# A minibinder against methylated-DNA--protein-cysteine methyltransferase

The target is methylated-DNA--protein-cysteine methyltransferase from Desulfovibrionaceae.

Target sequence: MKRETITAGPLALTLEWEDGEIGALELGWSKGLRTSAALSDTARSLKQALERYVRGEAVRWPELPLALGRVSPFTRQVLEVLTREVPQGATLTYGELAARCGRPKAARAVGRAMAANRWPLVLPCHRVLGANGALTGYSNPAGLDLKRFLLELEGAL

Starting binder sequence: MSDESERRFERRQEELAAEVARLEAEYRARSDFSPRERKAFRRAMFIASMQLKMPAEPGDPQSAEGYAFFERHFEKALREYRRLVRER

Predicted complex (target, then binder):
């Protein structure tokens, strides 16, 4: 499995390639990491967008060959609705996203879909909040600082 | 990093922690903040917490870059908070 790491400011993304598709993006802090010496065209484009994002700019991520077959059809639907309808700077609750997916009573299932997201940042699960704006989710505890950082950078909190 | 560089960094972190404590005390002493002022305060305090949690480390240029990022953004956020409070 081929991995490429890019960094910009305090953030890092690692692309995990699987047969010409991106099987996962690993989002984290850049501490202890370095941008890979030779980058694919895809990783180079993503790094340029990440640099603009860290500067606080509104960003259109490049089109990426995400391995969307790795997630269930429901998870894919939720991620697609989220990405299309919740721009940088906006947030919504799990229940509101469920309603946008045509399943207003499925907030817990949406929460599981957010936990199943293999491509954080680009598919913006950090923009989904608990009731009353709570920063909650299935992310590990170290991920809550990162989730909050992304929202602060986007001006959404 | 030399012993002197480590001591200077430690003093800077102590000064940041002291400044955060003063700001929190000033904030807690009042109850008339608008939602916008409270948001600006919470943003500044969050970024300061990241600066305190993520020190620059010898031999890791990315840690230094990240620390500098948090430092600049704390300063910006604190200026915005203070501006809002002054304009009352």
């Amino acid at each position: 499995m081929k991995r490429e790491t890019i960094t910009a400011g305090p953030l890092a993304l690692t692309l995990e390639w699987e047969d010409g598709e991106i099987g996962a993006l690993e989002l984290g802090w850049s501490k202890g990491l370095r941008t890979s010496a030779a980058l694919s065209d895809t990783a180079r484009s993503l790094k340029q967008a990440l640099e603009r994002y860290v500067r606080g700019e509104a960003v259109r991520w490049p089109e990426l060959p995400l391995a969307l077959g790795r997630v269930s059809p429901f998870t894919r639907q939720v991620l697609e609705v989220l990405t299309r309808e919740v721009p940088q700077g906006a947030t919504l609750t799990y229940g509101e996203l469920a309603a946008r997916c045509g399943r207003p009573k499925a907030a817990r299932a949406v929460g599981r879909a957010m936990a199943a997201n293999r491509w954080p940042l680009v598919l913006p699960c950090h923009r989904v909040l608990g009731a009353n704006g709570a920063l909650t989710g299935y992310s590990n505890p170290a991920g809550l600082d990162l989730k909050r950082f992304l929202l602060e950078l986007e001006g959404a909190l | 990093m030399s012993d002197e560089s480590e001591r200077r960094f430690e003093r800077r972190q102590e000064e940041l922690a002291a400044e955060v404590a003063r700001l929190e005390a000033e904030y807690r002493a009042r109850s008339d903040f608008s939602p916008r002022e409270r948001k600006a305060f919470r943003r500044a305090m969050f970024i300061a917490s990241m600066q305190l949690k993520m020190p620059a480390e010898p031999g890791d240029p990315q840690s230094a870059e990240g620390y500098a990022f948090f430092e600049r953004h704390f300063e910006k956020a604190l200026r915005e908070y203070r501006r809002l409070v002054r304009e009352r």

All structures and binding effects described here are inferred by computation rather than observed in experiments.

## Phe46Tyr

Phe46, in the binder's second helix, rests against Arg148, Phe149 and Glu152 of a target helix. According to the prediction, the Phe46Tyr variant binds far worse than the starting design, which remains the running best. The model finds no reliable way to dock it. Tyrosine adds only a hydroxyl, so the site may be sensitive to extra length or polarity at the tip of the ring.

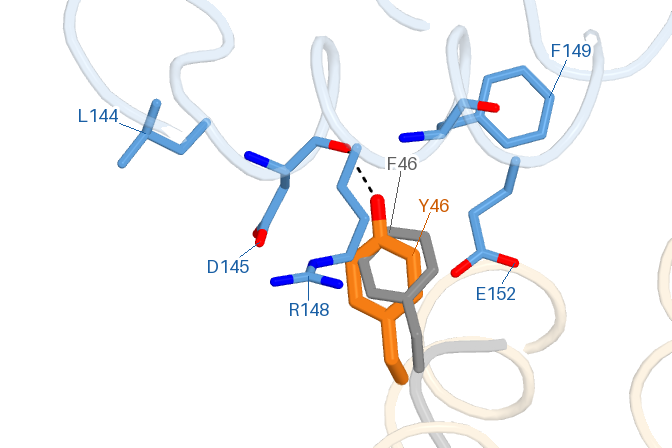
Phe46Tyr beside target Asp145, Arg148, Phe149 and Glu152, with the old side chain in gray, the new in orange and target residues in blue. These views use one predicted model apiece and draw its polar contacts as dashes; only those that persist from model to model count as bonds in the text.

## Arg43Lys/Met50Leu

Both positions lie in the binder's second helix. Arg43 forms a salt bridge with target Glu152 and a hydrogen bond to its backbone, while Met50 touches target Trp29 and Asp145. The predicted binding verdict is an improvement, and this variant becomes the running best.

Lys43 still touches Glu152 but loses both polar bonds. Leu50 keeps the methionine's partners and adds target Phe149, and the backbone of binder Pro55 gains a hydrogen bond to target Lys31. A branched, less flexible leucine may fit well between the aromatic rings, although this comparison alone cannot separate the mutations.

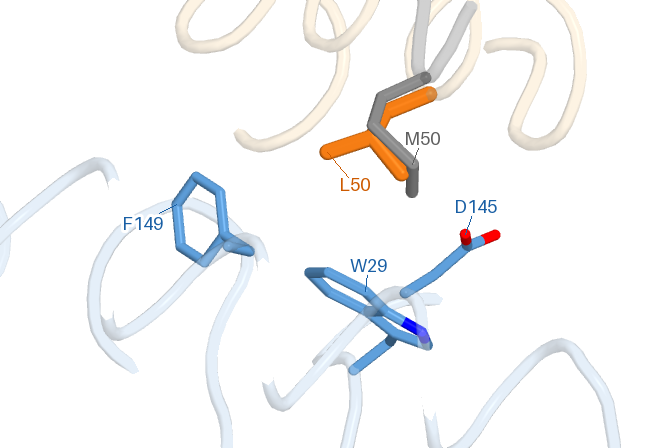
Met50Leu with target Trp29, Asp145 and Phe149.

## Phe46Met

In the running best, binder Phe46 contacts target Asp145 as well as Arg148, Phe149 and Glu152. Predicted affinity following Phe46Met turns out far lower, and the complex has no dependable modelled arrangement. Methionine is hydrophobic but narrow and flexible, which suggests that this patch needs the broad, rigid face of a ring.

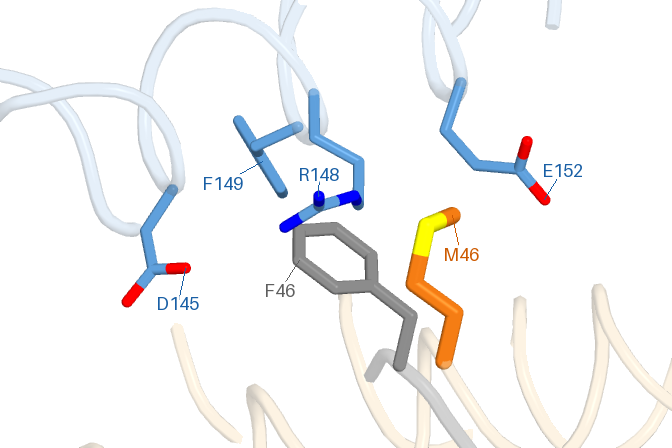
Phe46Met with target Asp145, Arg148, Phe149 and Glu152.

## Phe46Trp/Ser63Val

This variant enlarges the binder's Phe46 ring, which lies against target Phe149 and its neighbors, and replaces Ser63, a third-helix residue touching target Lys31. Modelled recognition of the target is far poorer than in the running best. The docking is too uncertain to assign new contacts. Tryptophan may be too bulky, but valine also removes a hydroxyl beside a charged residue, and either could contribute.

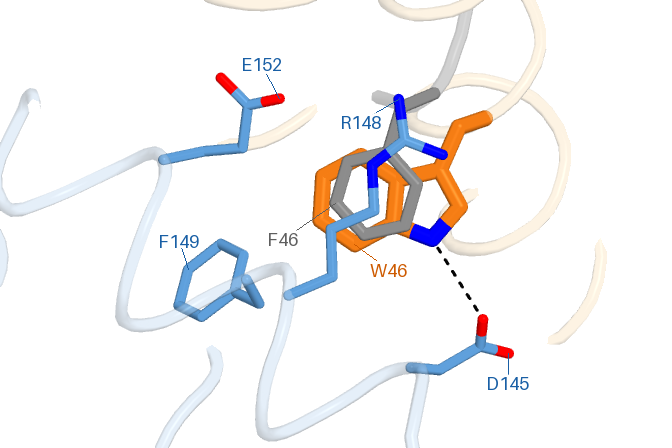
Phe46Trp with target Asp145, Arg148, Phe149 and Glu152.

## Asp60Tyr/His73Val

Asp60, in the loop before the binder's third helix, hydrogen-bonds to the backbone of target Gly32. His73, within that helix, has no consistent partner on the target. When introduced together, Asp60Tyr/His73Val are predicted to impair binding severely.

Tyr60 instead touches and hydrogen-bonds to target Asp145, while Val73 remains unengaged. The binder's Pro61 moves against target Pro10 and Trp29, and its Gln62 meets target Lys31. Binder Leu50 and Met54 both lose Trp29, and the Pro55 hydrogen bond disappears. This rearrangement seems to cost more than its new contacts return, though neither mutation can be singled out.

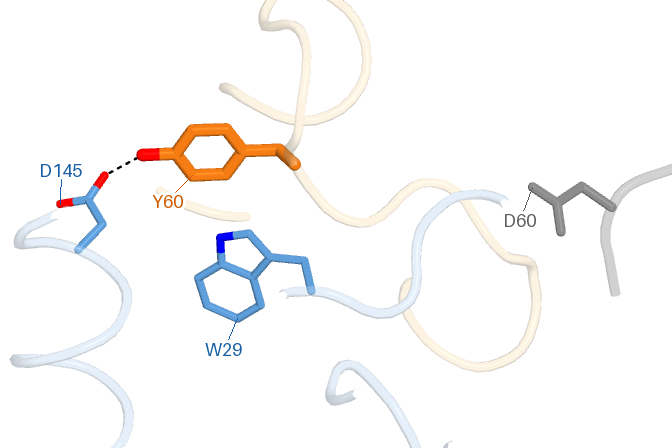
Asp60Tyr with target Trp29 and Asp145, the old binder being laid onto the new pose.

## Lys43Arg

Binder Lys43 lies against target Glu152, and this mutation restores the original arginine. On the prediction, I'd call Lys43Arg roughly neutral for binding, so the running best keeps lysine. The salt bridge to Glu152 returns without clear benefit, perhaps because water competes for both charges. Since this variant differs from the start only by Met50Leu, the leucine probably accounts for the earlier gain.

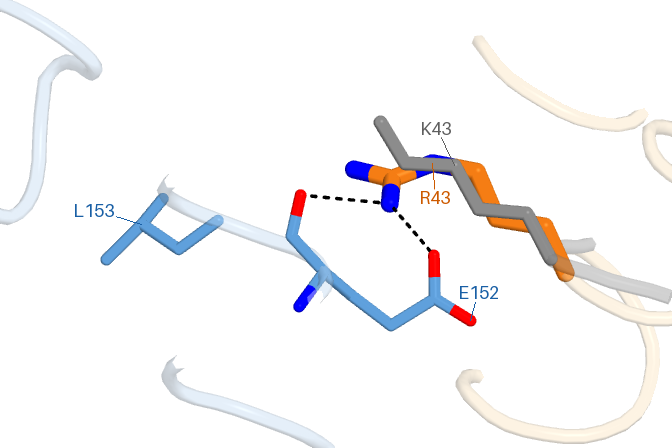
Lys43Arg with target Glu152 and Leu153.

## Phe46Tyr/Asp60Glu

Here the binder's Phe46, against the target helix bearing Phe149, gains a hydroxyl, and its Asp60, bonded to the target's Gly32 backbone, lengthens by a methylene. According to the prediction, this variant binds far worse than the running best. No trustworthy complex emerges. Phe46Tyr alone had a similar effect in the starting design, so the result says little about glutamate at position 60.

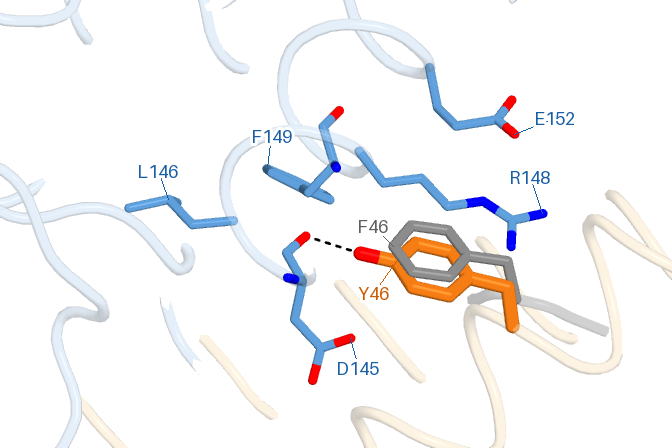
Phe46Tyr with target Asp145, Leu146, Arg148, Phe149 and Glu152.

## Phe46Trp/Phe69Ala

Both binder phenylalanines touch target Phe149: Phe46 from the second helix and Phe69 from the third, where it also meets target Pro10 and Val54. The computed binding verdict is much worsened, and the binder's placement is unresolved. Enlarging one ring while removing the other may spoil the fit around Phe149. Both tryptophan variants fare poorly, but each carries another mutation, so the evidence against Trp46 is indirect.

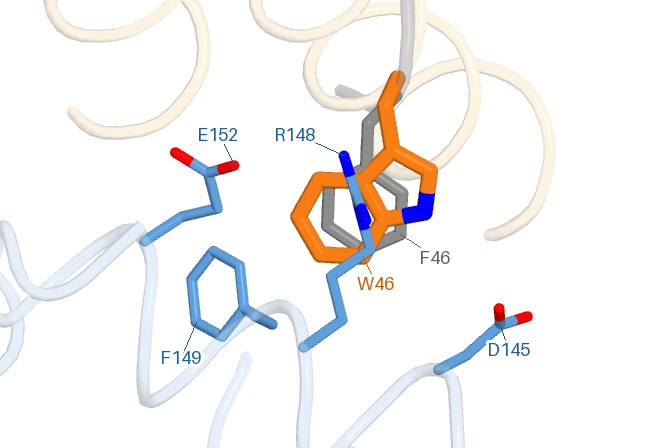
Phe46Trp with target Asp145, Arg148, Phe149 and Glu152.

## Phe46Tyr/Gln62Thr

The substitution of binder Phe46, beside target Phe149, is now paired with one early in the third helix. There, binder Gln62 touches target Thr7 and Ser30 and hydrogen-bonds to both, as well as to the backbone of Gly9. Predicted affinity following Phe46Tyr/Gln62Thr turns out far lower.

Tyr46 lies against target Arg148, Phe149 and Glu152 and hydrogen-bonds to the backbones of Asp145 and Phe149. The shorter Thr62 loses the glutamine's network and touches only target Leu33. Tyrosine can therefore be accommodated in a model, but its new bonds do not rescue the variant, and either mutation may contribute to the decline.

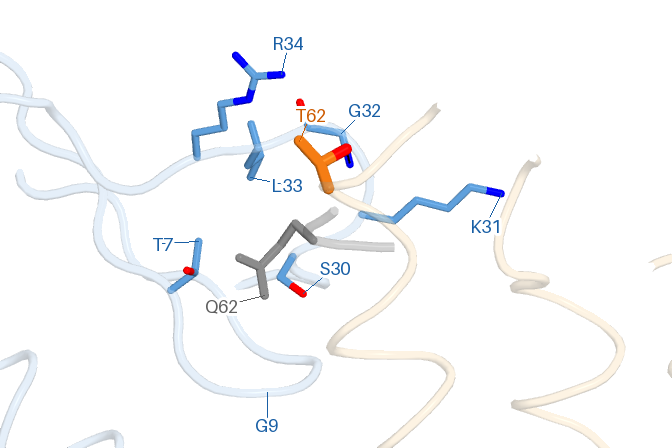
Gln62Thr with target Thr7, Gly9, Ser30 and Leu33.

## Gln62Met

This mutation changes binder Gln62 alone, with its hydrogen bonds to target Thr7, Ser30 and Gly9. In the Gln62Met variant, modelled recognition is far poorer than in the running best. Met62 retains only a contact with Thr7, and binder Pro55 and Ser63 both lose target Lys31. Methionine has about the reach of glutamine but lacks its amide, which points to hydrogen bonding as the main requirement here.

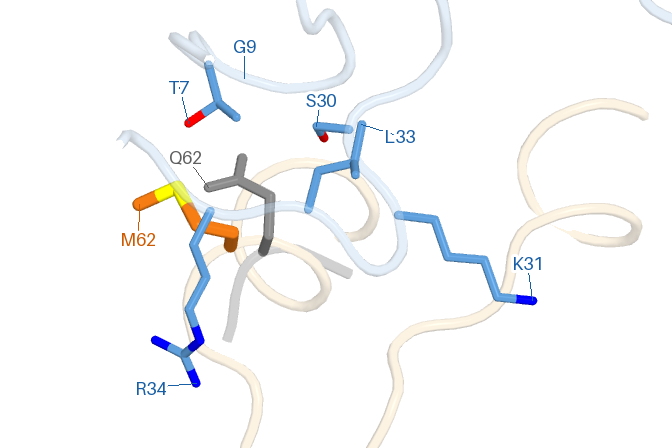
Gln62Met with target Thr7, Gly9, Ser30 and Lys31.

## Phe69Val

Phe69, in the binder's third helix, spans target Pro10, Val54 and Phe149. When introduced into this binder, Phe69Val is predicted to improve binding, and it joins Arg43Lys/Met50Leu in the new running best.

Val69 touches only Pro10, but other binder residues engage: Ile47 meets target Phe149, His73 hydrogen-bonds to the backbone of target Val54, and Lys43 to that of target Glu152. Leu50 loses target Trp29, and Pro55 and Ser63 lose target Lys31. The large ring may have held the helices slightly off the target, so that a smaller hydrophobic residue lets its neighbors settle closer.

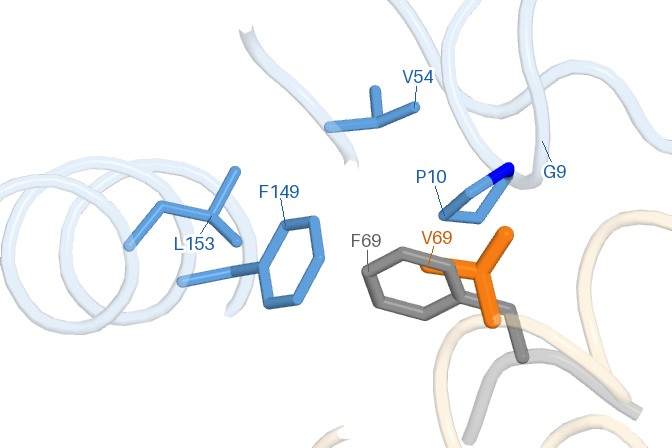
Phe69Val with target Pro10, Val54, Phe149 and Leu153.

## Ala44Gly

Ala44 sits in the binder's second helix without lasting contact with the target. Judging by the model, I'd call Ala44Gly about neutral for binding, and it is not carried forward. Gly44 likewise stays clear of the target. Glycine generally destabilizes helices, but no such cost is evident in this comparison.

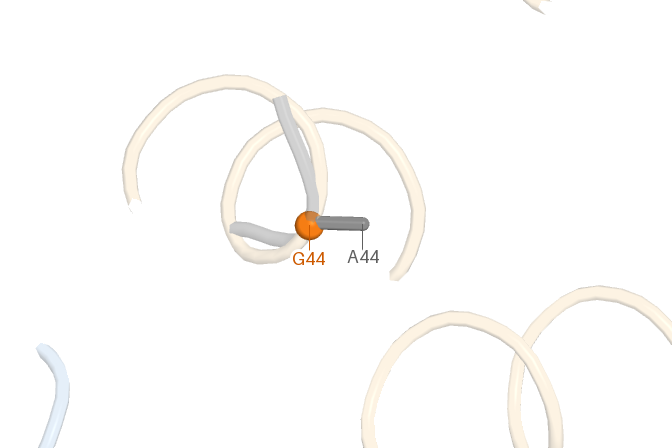
Ala44Gly, with no target residue close enough to be drawn.

## His73Tyr

Binder His73 now hydrogen-bonds to the backbone of target Val54 and leans against Arg55 and Leu153. According to the prediction, the His73Tyr variant binds about as well as the running best, which keeps histidine.

Tyr73 bonds to the backbones of Val54 and Gly56 but gives up Arg55 and Leu153. Binder Leu50 regains target Trp29, and Pro55 and Ser63 regain target Lys31. Gains and losses appear to balance, with either polar ring able to reach the target's backbone.

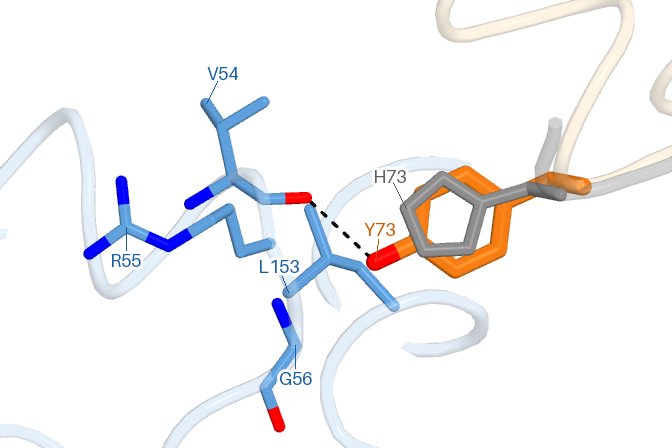
His73Tyr with target Val54, Arg55, Gly56 and Leu153.

## Arg42Asn/His73Tyr

Arg42, in the binder's second helix, only grazes target Arg148. It is mutated together with binder His73, the partner of target Val54, Arg55 and Leu153. The predicted binding verdict is essentially steady, and neither mutation is retained.

Asn42 makes a backbone hydrogen bond with Arg148, while the other changes repeat those of His73Tyr alone. Removing a positive charge near a target arginine might seem helpful, but this position is probably too peripheral to matter much.

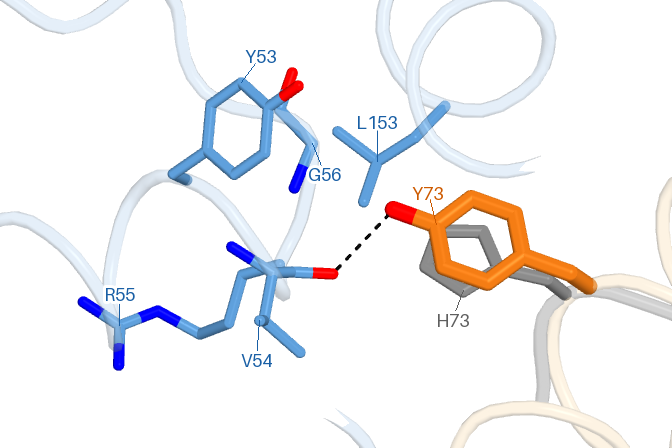
His73Tyr with target Val54, Arg55, Gly56 and Leu153.

## Glu80Arg

Glu80, farther along the binder's third helix, has no persistent target partner. Predicted affinity following Glu80Arg turns out about unchanged, and the running best stands. Arg80 finds no partner either, which probably explains why reversing the charge matters so little.

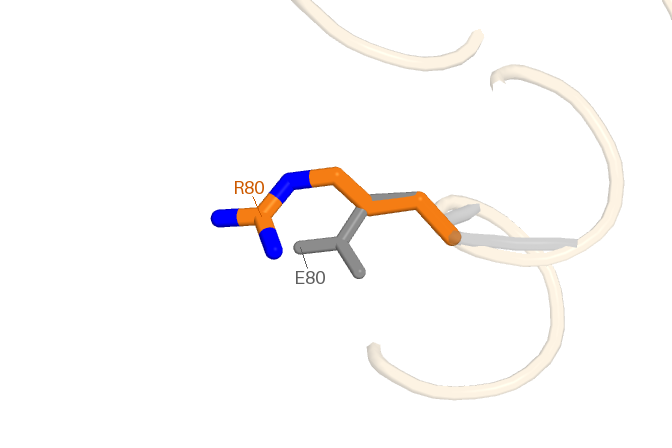
Glu80Arg, with no target residue near enough to be shown.

## Asp60Ser

The binder's loop residue Asp60 still hydrogen-bonds to the backbone of target Gly32. In the Asp60Ser variant, modelled recognition is poorer than in the running best, so aspartate stays. Ser60 makes no sustained contact, binder Met54 loses target Trp29, and binder Gln62 loses target Thr7. Serine may be too short to tether the loop, and the wider losses suggest that Asp60 helps position its neighbors.

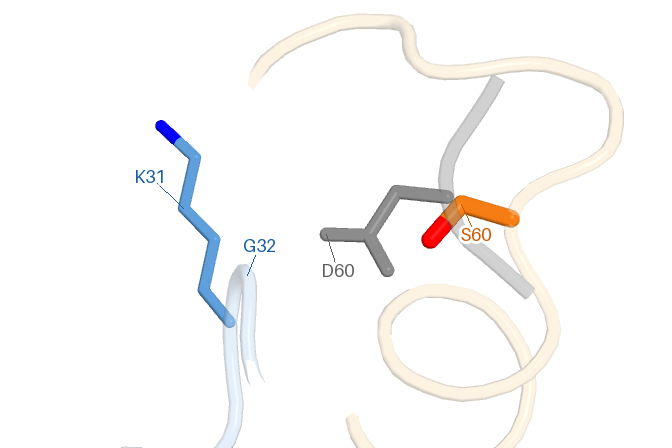
Asp60Ser with target Lys31 and Gly32.

## The final design

The best design overall is Arg43Lys/Met50Leu/Phe69Val. It is predicted to bind far better than the start, and its interface is modelled with confidence.

Final binder sequence: MSDESERRFERRQEELAAEVARLEAEYRARSDFSPRERKAFRKAMFIASLQLKMPAEPGDPQSAEGYAVFERHFEKALREYRRLVRER

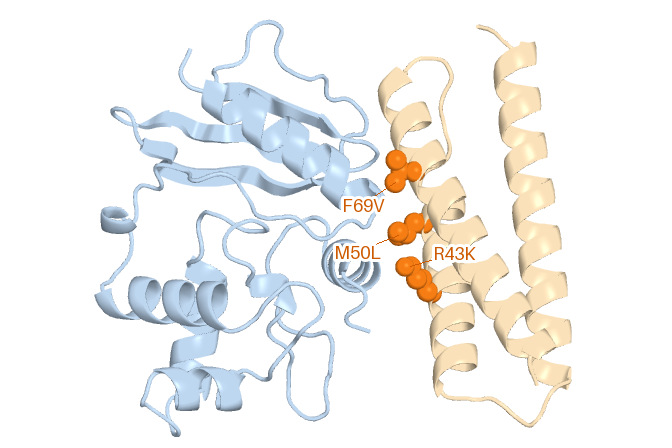
The final complex, with the target in pale blue, the binder in pale orange and the side chains that differ from the start as orange spheres.

## What this target wants from a binder

The predictions favor closely fitted hydrophobic side chains around target Phe149 and Pro10. In the binder, this means phenylalanine at 46, leucine at 50 and the compact valine at 69. Binder Ile47 and Phe70 also contact Phe149, while Phe70 and Met54 cover target Trp29, although these positions were not varied.

Beside this patch, the predictions favor specific polar partners: a glutamine amide at binder position 62 for target Thr7, Gly9 and Ser30, and aspartate at 60 for the Gly32 backbone. Histidine or tyrosine serves at 73, and lysine or arginine at 43. The binder's Lys53 and Glu57 pair with target Asp145 and Lys31, and its Lys39 bonds to the backbone at the target's C-terminus, all of them untested by mutation.

The predictions argue chiefly against replacing Phe46, even with tyrosine, and against removing the hydrogen-bonding groups of Gln62 or Asp60. The changes tried at binder positions 42, 44 and 80 offer little, and an added salt bridge or hydrogen bond does not by itself make a better predicted binder.